Q: How can a nanobody grip a site made largely of loops, where greasy side chains lie among charges and polar backbone? The target is dihydrofolate reductase from Paraphotobacterium marinum.

Target sequence: MKLSMIAAMSSNNVIGLENKMPWHLPEDFKWFRKHTLGKPVLMGKNTFLSIGKPLPNRQNLVLTNSKDFFHIGVEAFNSFDNAIDAYKNASEIMIIGGAKVYEEHIDKVDTLYLTKVNAYLDGDAFFPEVDKDKWRTEFTKTFKANDSNQYDLDFLF

Starting nanobody: QVQLVESGGGSVQAGGSLRLSCAASGSISRITHVGWFRQAPGKEREGVAALTVFGGRTYYADSVKGRFTVSLDNAKNTVYLQMNSLKPEDTALYYCAALIETKDGEEYFVLDTYWGQGTQVTVSA

Predicted structure:
């Protein structure tokens, strides 16, 4: 079973501001869907609340200690290990945020799917620094800004 | 179109048991989750129990763990809620819900929640 993270971040590692992504980039959404569709996705409670409803055609796993968290279409876990064990027979589990979940578990994952938004942006949530001595880029694709996507993007894994 | 019909509600004394049923019918293409919610007078609707169709996983509100059991009969498209050791605070209108995937274009899916009309459970002291 492969454990992976997927995130979009600015040049200064911003992944969010006030519980929202500080951009609207349809091309990044296509990349996200491509790599998560059909897989268990694991997220923190605030990330789920920001999305607002379960992501379709994916098993939605939420890490929370909240006893009153109950949402149809979501399986809540109070520990990372229990969530992973519940889906140990899956081929890949995709961690989709937020910042605390990324920071706490980045050393446990096999693959990072990163979108670099080529801009410096204000934010209050960040992706952890990636140790270049421990990680190797296997794929890179550049996408130029256009009318629908305000920023240049680099897709890496 | 999906229809959800609950049955099995009624009145019972504290310590008793009831079994609720929720029959799903209609154009059932892909139900991904089913569950039970309840609403007591003067309170907001709350989740009670749910079951993931793929894998058969169940999860429960803390207030009902160990007392309630959700289950599914795939052959009948029927969800059950077995309620044991009932307490007066379990009195509520109980709703069945289903989360259904539908296609939105060739490559995208949308999840919609369908609700039953509810069945009353009343637990006397």
């Amino acid at each position: 079973m492969k454990l992976s993270m997927i995130a979009a971040m600015s040049s200064n590692n911003v992944i969010g501001l006030e519980n929202k992504m500080p951009w609207h980039l349809p091309e990044d959404f296509k990349w996200f869907r491509k790599h998560t569709l059909g897989k268990p996705v694991l997220m923190g409670k605030n990330t789920f609340l920001s999305i607002g409803k379960p992501l379709p055609n994916r098993q939605n796993l939420v890490l929370t200690n909240s006893k009153d968290f109950f949402h149809i279409g979501v399986e809540a876990f109070n520990s990372f290990d229990n969530a992973i064990d519940a889906y140990k027979n899956a081929s890949e589990i995709m961690i989709i945020g937020g910042a605390k979940v990324y920071e706490e578990h980045i050393d446990k994952v096999d693959t990072l799917y990163l979108t670099k938004v080529n801009a410096y942006l204000d934010g209050d949530a960040f992706f952890p620094e990636v140790d270049k001595d421990k990680w190797r880029t296997e794929f890179t694709k550049t996408f130029k800004a256009n009318d629908s996507n305000q920023y240049d993007l680099d897709f890496l894994f | 179109q999906v229809q959800l019909v609950e049955s099995g509600g009624g009145s019972v004394q504290a310590g008793g048991s009831l079994r609720l049923s929720c029959a799903a019918s209609g154009s059932i293409s892909r139900i991904t989750h089913v569950g039970w919610f309840r609403q007591a007078p003067g309170k907001e609707r709350e989740g009670v129990a749910a079951l993931t169709v793929f894998g058969g996983r169940t999860y429960y509100a803390d207030s009902v763990k160990g007392r309630f059991t959700v289950s599914l009969d795939n052959a009948k498209n029927t969800v059950y809620l077995q309620m044991n050791s009932l307490k007066p605070e379990d009195t509520a209108l109980y709703y069945c819900a289903a989360l259904i995937e539908t296609k939105d274009g060739e490559e995208y899916f949308v999840l919609d929640t369908y609700w039953g009309q509810g069945t009353q459970v009343t637990v006397s002291a």

A: It has to cover nonpolar surface while giving buried polar groups partners to replace water. The structures and outcomes discussed here are a model's predictions, plausible but unverified by measurement. Numbering runs sequentially along each chain, without an antibody scheme.

Q: In the first round, is binding enhanced by the binder substitution G35I?

A: No, predicted binding is greatly diminished. G35 in CDR1 only grazes target I72, and with isoleucine the model finds no reliable binding arrangement. There may be no room for a branched side chain here.

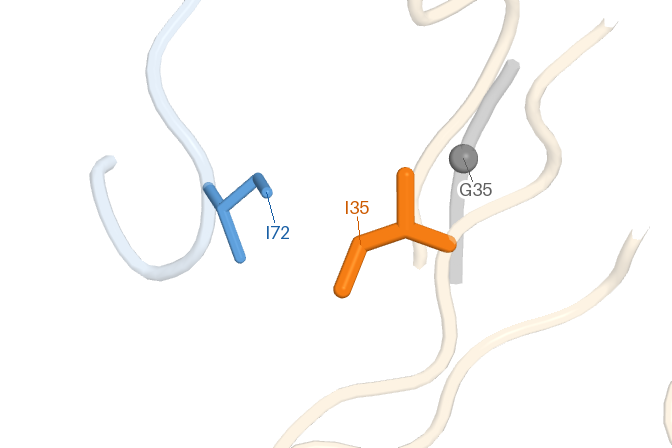
G35I beside target I72, with the old side chain gray, the new one orange and target residues blue. Throughout, dashed lines are the polar contacts of just the one model drawn; the description keeps to bonds found in a majority of the models.

Q: What would you expect from R57S?

A: Expect much weaker binding, likely. Binder R57 in CDR2 lies against target E75 and Y87, forming a salt bridge with E75. Serine has neither the reach nor the charge, which may be why the variant cannot be placed with confidence.

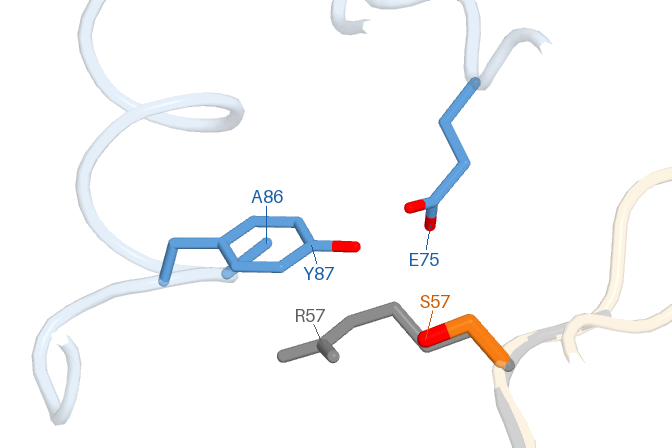
R57S laid onto the earlier design's pose, with target E75, A86 and Y87.

Q: Relative to the running best, is F54W/L99I tighter or looser?

A: Far looser, as modelled. Binder F54 in CDR2 brushes target Q59, and L99 in CDR3 rests on target I72. No convincing complex emerges afterward, and either the larger ring or the shifted branch could be responsible.

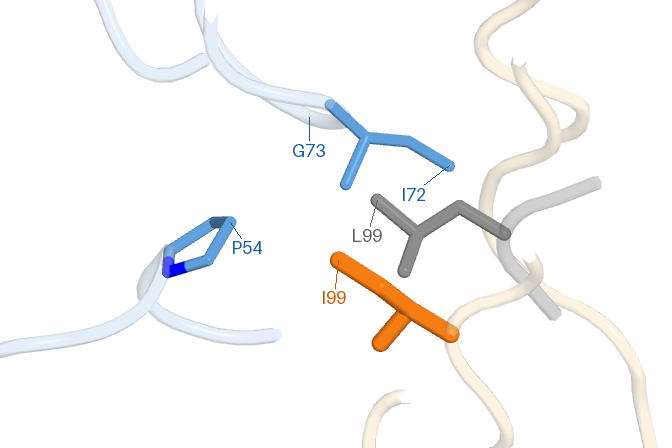
L99I with target P54, I72 and G73.

Q: Choose one label for A98P/T113D: beneficial, detrimental or neutral.

A: Severely detrimental, by prediction. Both CDR3 residues originally skim target I72, and the variant's placement is uncertain. Proline may distort the loop, or aspartate may be costly beside a nonpolar side chain.

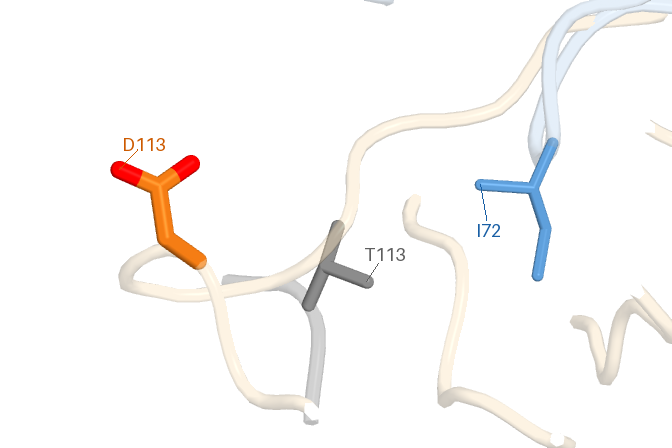
T113D laid onto the earlier design's pose, near target I72.

Q: Is G55N a stronger or weaker binder than the running best?

A: Stronger, the model predicts, so it is carried forward. This CDR2 glycine has no lasting contact, whereas asparagine just reaches target Y87. In CDR3, binder E101 trades packing against target N57 for a hydrogen bond to it. These small changes do not clearly explain the gain.

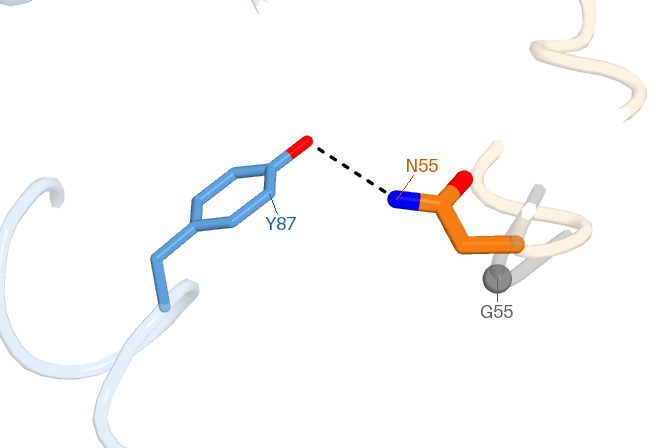
G55N near target Y87.

Q: Does adding A50V/F109V enhance binding?

A: Yes, predicted binding is enhanced, and this becomes the running best. In CDR2, V50 keeps alanine's contact with target F70 and adds I72, plausibly filling a hydrophobic gap. In CDR3, V109 sits on target P56 as phenylalanine does. Binder Y59 gains a hydrogen bond to the target's H71 backbone, while binder E101 loses its bond to target N57. Neither substitution can take sole credit.

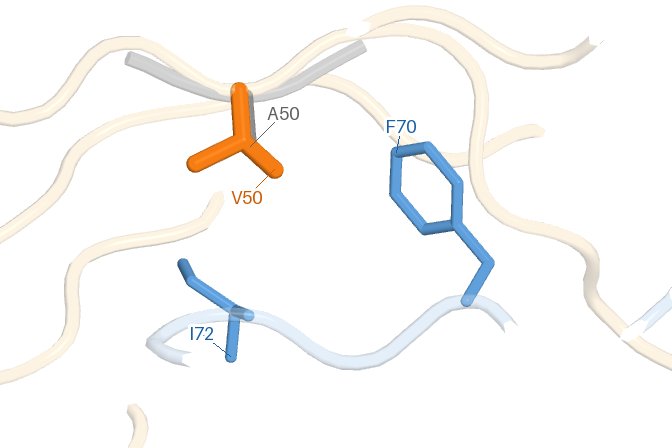
A50V with target F70 and I72.

Q: What would you expect if V50W/V109F were applied?

A: Expect weaker binding, likely. Binder W50 spreads across target F70 and I72 through E75, hydrogen bonding to the H71 and V74 backbone. But binder Y59 loses its bonds to the target backbone at H71, G73 and V74, and F109 only brushes target R33 and P56. Tryptophan seems to displace the tyrosine, and new contacts, including a Y59 bond to target A76, apparently fail to compensate.

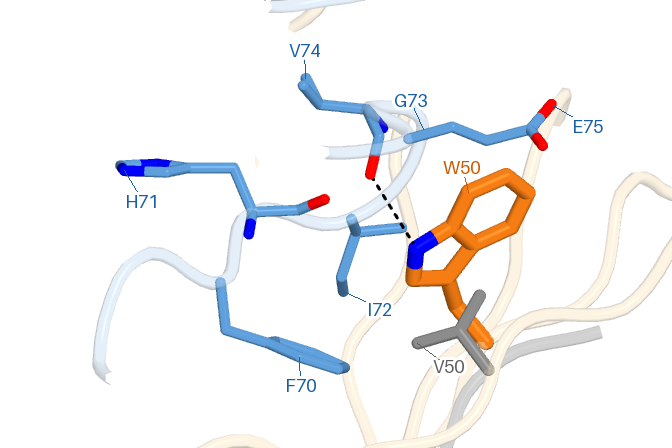
V50W with target F70 through E75.

Q: Is N55D/Y59H/V109I tighter or looser than the running best?

A: Much looser in the prediction. Binder Y59 in CDR2 lies against target F70, V74 and E75, but histidine retains only F70 and none of the backbone bonds. D55 loses its touch on target Y87, and I109 scarcely meets target P56. Losing tyrosine is the likeliest cause, though it is not isolated.

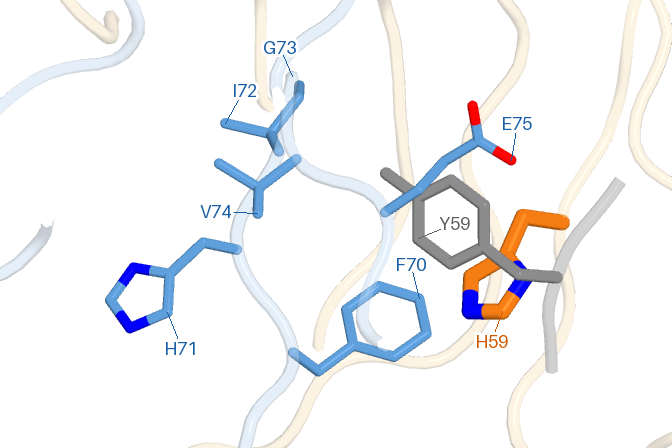
Y59H with target F70 through E75.

Q: Would you label F54T/R57V beneficial, detrimental or neutral?

A: Detrimental, as computed. T54 gives up the light contact with target Q59. V57 merely grazes target E75, losing the salt bridge and the contact with Y87. As with serine, a short neutral side chain seems a poor replacement for arginine.

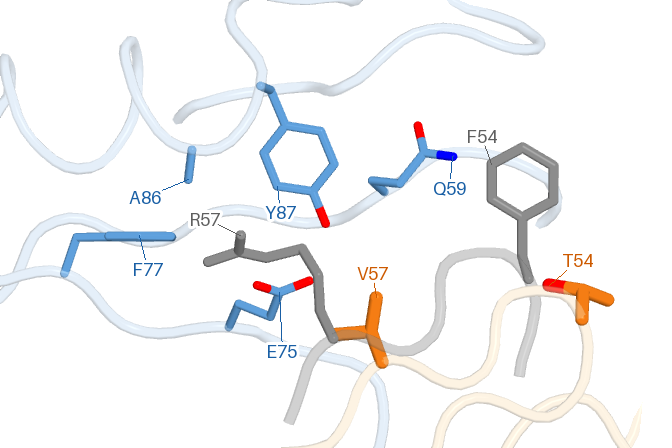
F54T/R57V with target Q59, E75 and Y87.

Q: Does N55R/Y59P/L99D make a stronger or weaker binder?

A: Far weaker, the model predicts, with no dependable pose. Proline cannot reproduce tyrosine's hydrogen bonds, aspartate puts charge where leucine covers target I72, and arginine adds bulk near target Y87. Any of these could contribute.

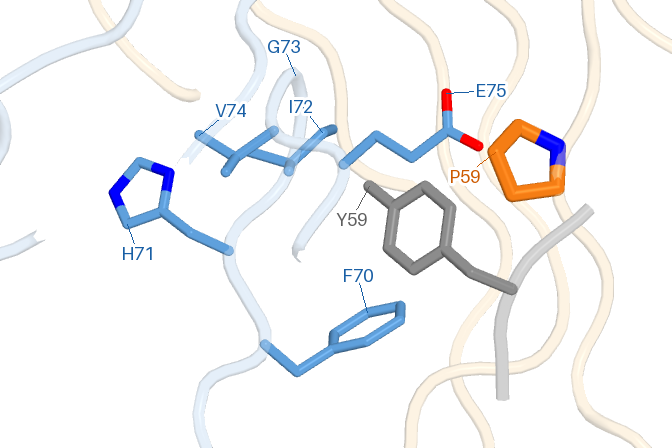
Y59P with target F70 through E75.

Q: Is binding enhanced by H33F/G35I?

A: No, it is predicted to fall sharply, and the complex is uncertain. Binder H33 in CDR1 rests against target I72 and G73. Since G35I is similarly damaging alone, this round says little about phenylalanine.

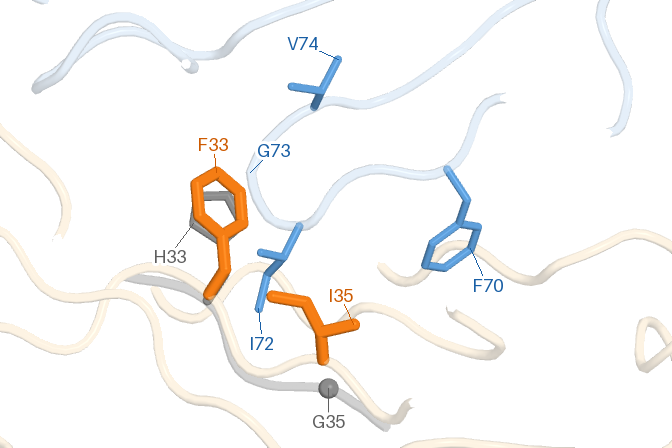
H33F/G35I laid onto the earlier design's pose, with target F70, I72, G73 and V74.

Q: What would you expect from T52I/A97V/L99M?

A: Expect stronger binding, probably, and all three are carried forward. In CDR3, V97 turns a glancing contact with target I72 into packing, while M99 keeps I72 and also reaches target P54. In CDR2, I52 lightly meets target E75 and Y87, where threonine has no stable contact.

Elsewhere, binder F54 settles against target Q59 and binder E101 bonds to the target's N57 backbone, although framework F37 stops packing against I72. Fuller nonpolar coverage may explain the gain, but the individual contributions are unknown.

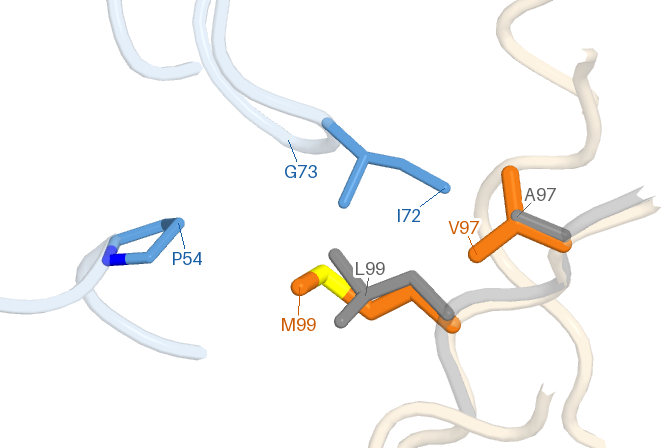
A97V/L99M with target P54, I72 and G73.

Q: Against this new running best, is V50Y/Y59M/E107Q tighter or looser?

A: Far looser, as modelled. Y50 keeps target F70 and I72 and adds a hydrogen bond to the V74 backbone. M59, however, lies on target E75 and A76 without tyrosine's backbone bonds. CDR3 position 107 skims target R33 either way. Again, bonding from position 50 seems unable to replace bonding from 59.

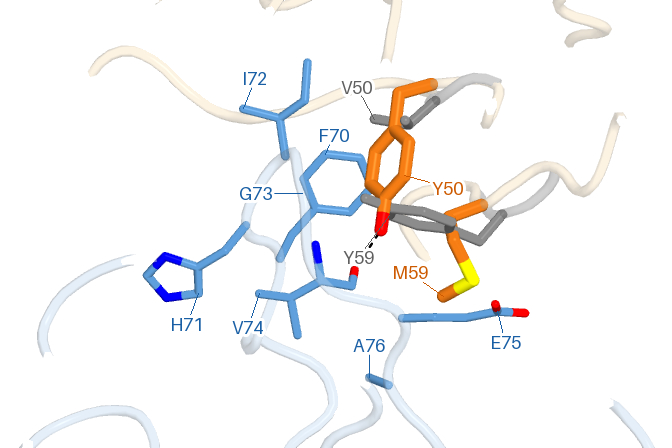
V50Y/Y59M with target F70 through A76.

Q: Is N55D/Y108R/T113V beneficial, detrimental or neutral?

A: Detrimental, by prediction. Binder N55 now hydrogen bonds to target Y87, which aspartate only grazes. In CDR3, R108 loses tyrosine's faint contact with target R33, and V113 just reaches target I72. Binder I52 and E101 gain packing, but F54 loses its hold on target Q59. The missing hydrogen bond may matter, though the charges change too.

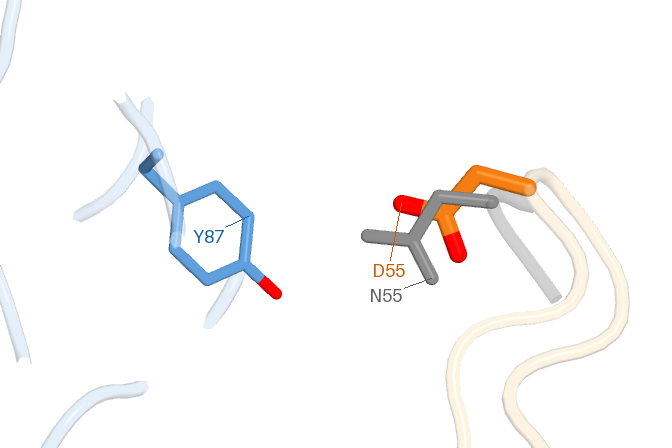
N55D near target Y87.

Q: Is Y59W/V97I/L111Y stronger or weaker than the running best?

A: Much weaker in the model. In CDR3, I97 still covers target I72, and Y111 retains leucine's contacts with target P54 and P56. W59 keeps only target F70 and loses the backbone bonds, suggesting that an aromatic ring alone is not enough there.

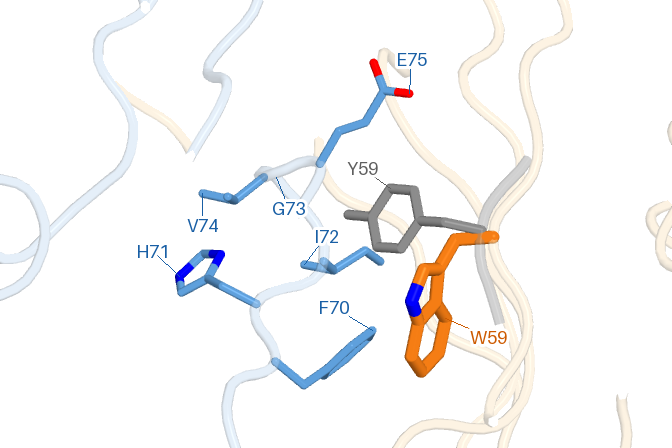
Y59W with target F70 through E75.

Q: Does Y59V/L111E enhance binding?

A: No, predicted binding is diminished. V59 also holds only target F70. E111 leaves target P54 and P56, whose nonpolar rings probably suit a carboxylate poorly, and binder V109 loses its packing against P56. The contacts do not explain why this loss is smaller than the previous round's.

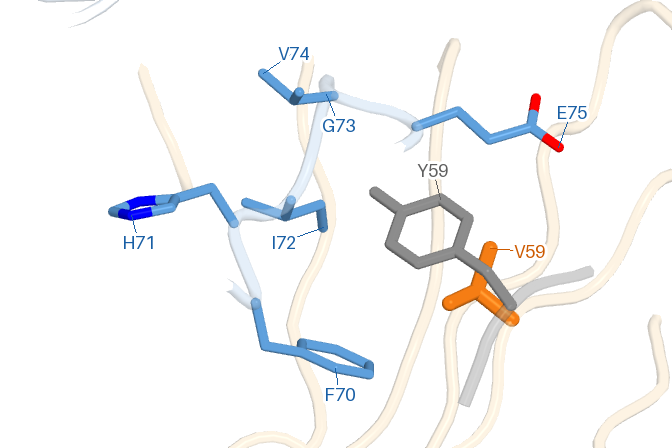
Y59V with target F70 through E75.

Q: Which design is best overall?

A: The one carrying A50V/T52I/G55N/A97V/L99M/F109V. It is predicted to be far better than the start, with a confidently modelled interface.

Its sequence: QVQLVESGGGSVQAGGSLRLSCAASGSISRITHVGWFRQAPGKEREGVAVLIVFNGRTYYADSVKGRFTVSLDNAKNTVYLQMNSLKPEDTALYYCVAMIETKDGEEYVVLDTYWGQGTQVTVSA

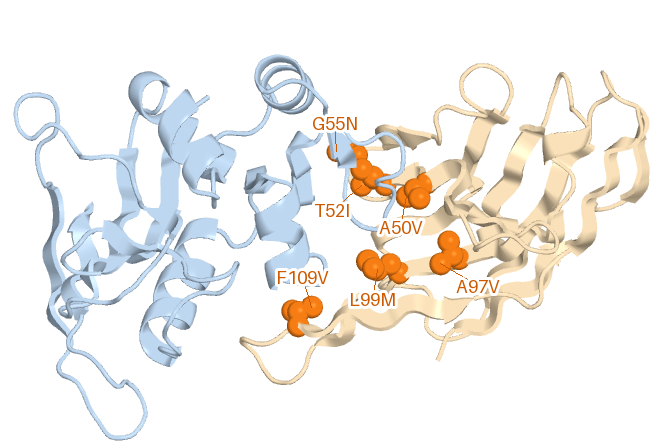
The whole final complex, with the target pale blue, the binder pale orange and side chains that differ from the start as orange spheres.

Q: What does this target want from a binder?

A: The predictions favor moderately sized nonpolar side chains over its hydrophobic surface: binder V50 on target F70 and I72, V97 on I72, M99 between I72 and P54, V109 on P56, and L111 on both prolines. Binder H33 and F37 add packing against target I72 and F70, respectively.

For polar contacts, they favor tyrosine at binder 59 for the target's H71, G73 and V74 backbone, arginine at 57 for target E75, and asparagine at 55 for target Y87. Binder E101 bonds to the target's N57 backbone but is never varied. Every variant replacing Y59 fares worse, though each carries other substitutions.

They argue against isoleucine at binder 35 and short neutral residues at 57. With less certainty, because the substitutions come in groups, they also disfavor large aromatics at 50 and acidic residues at 99 or 111.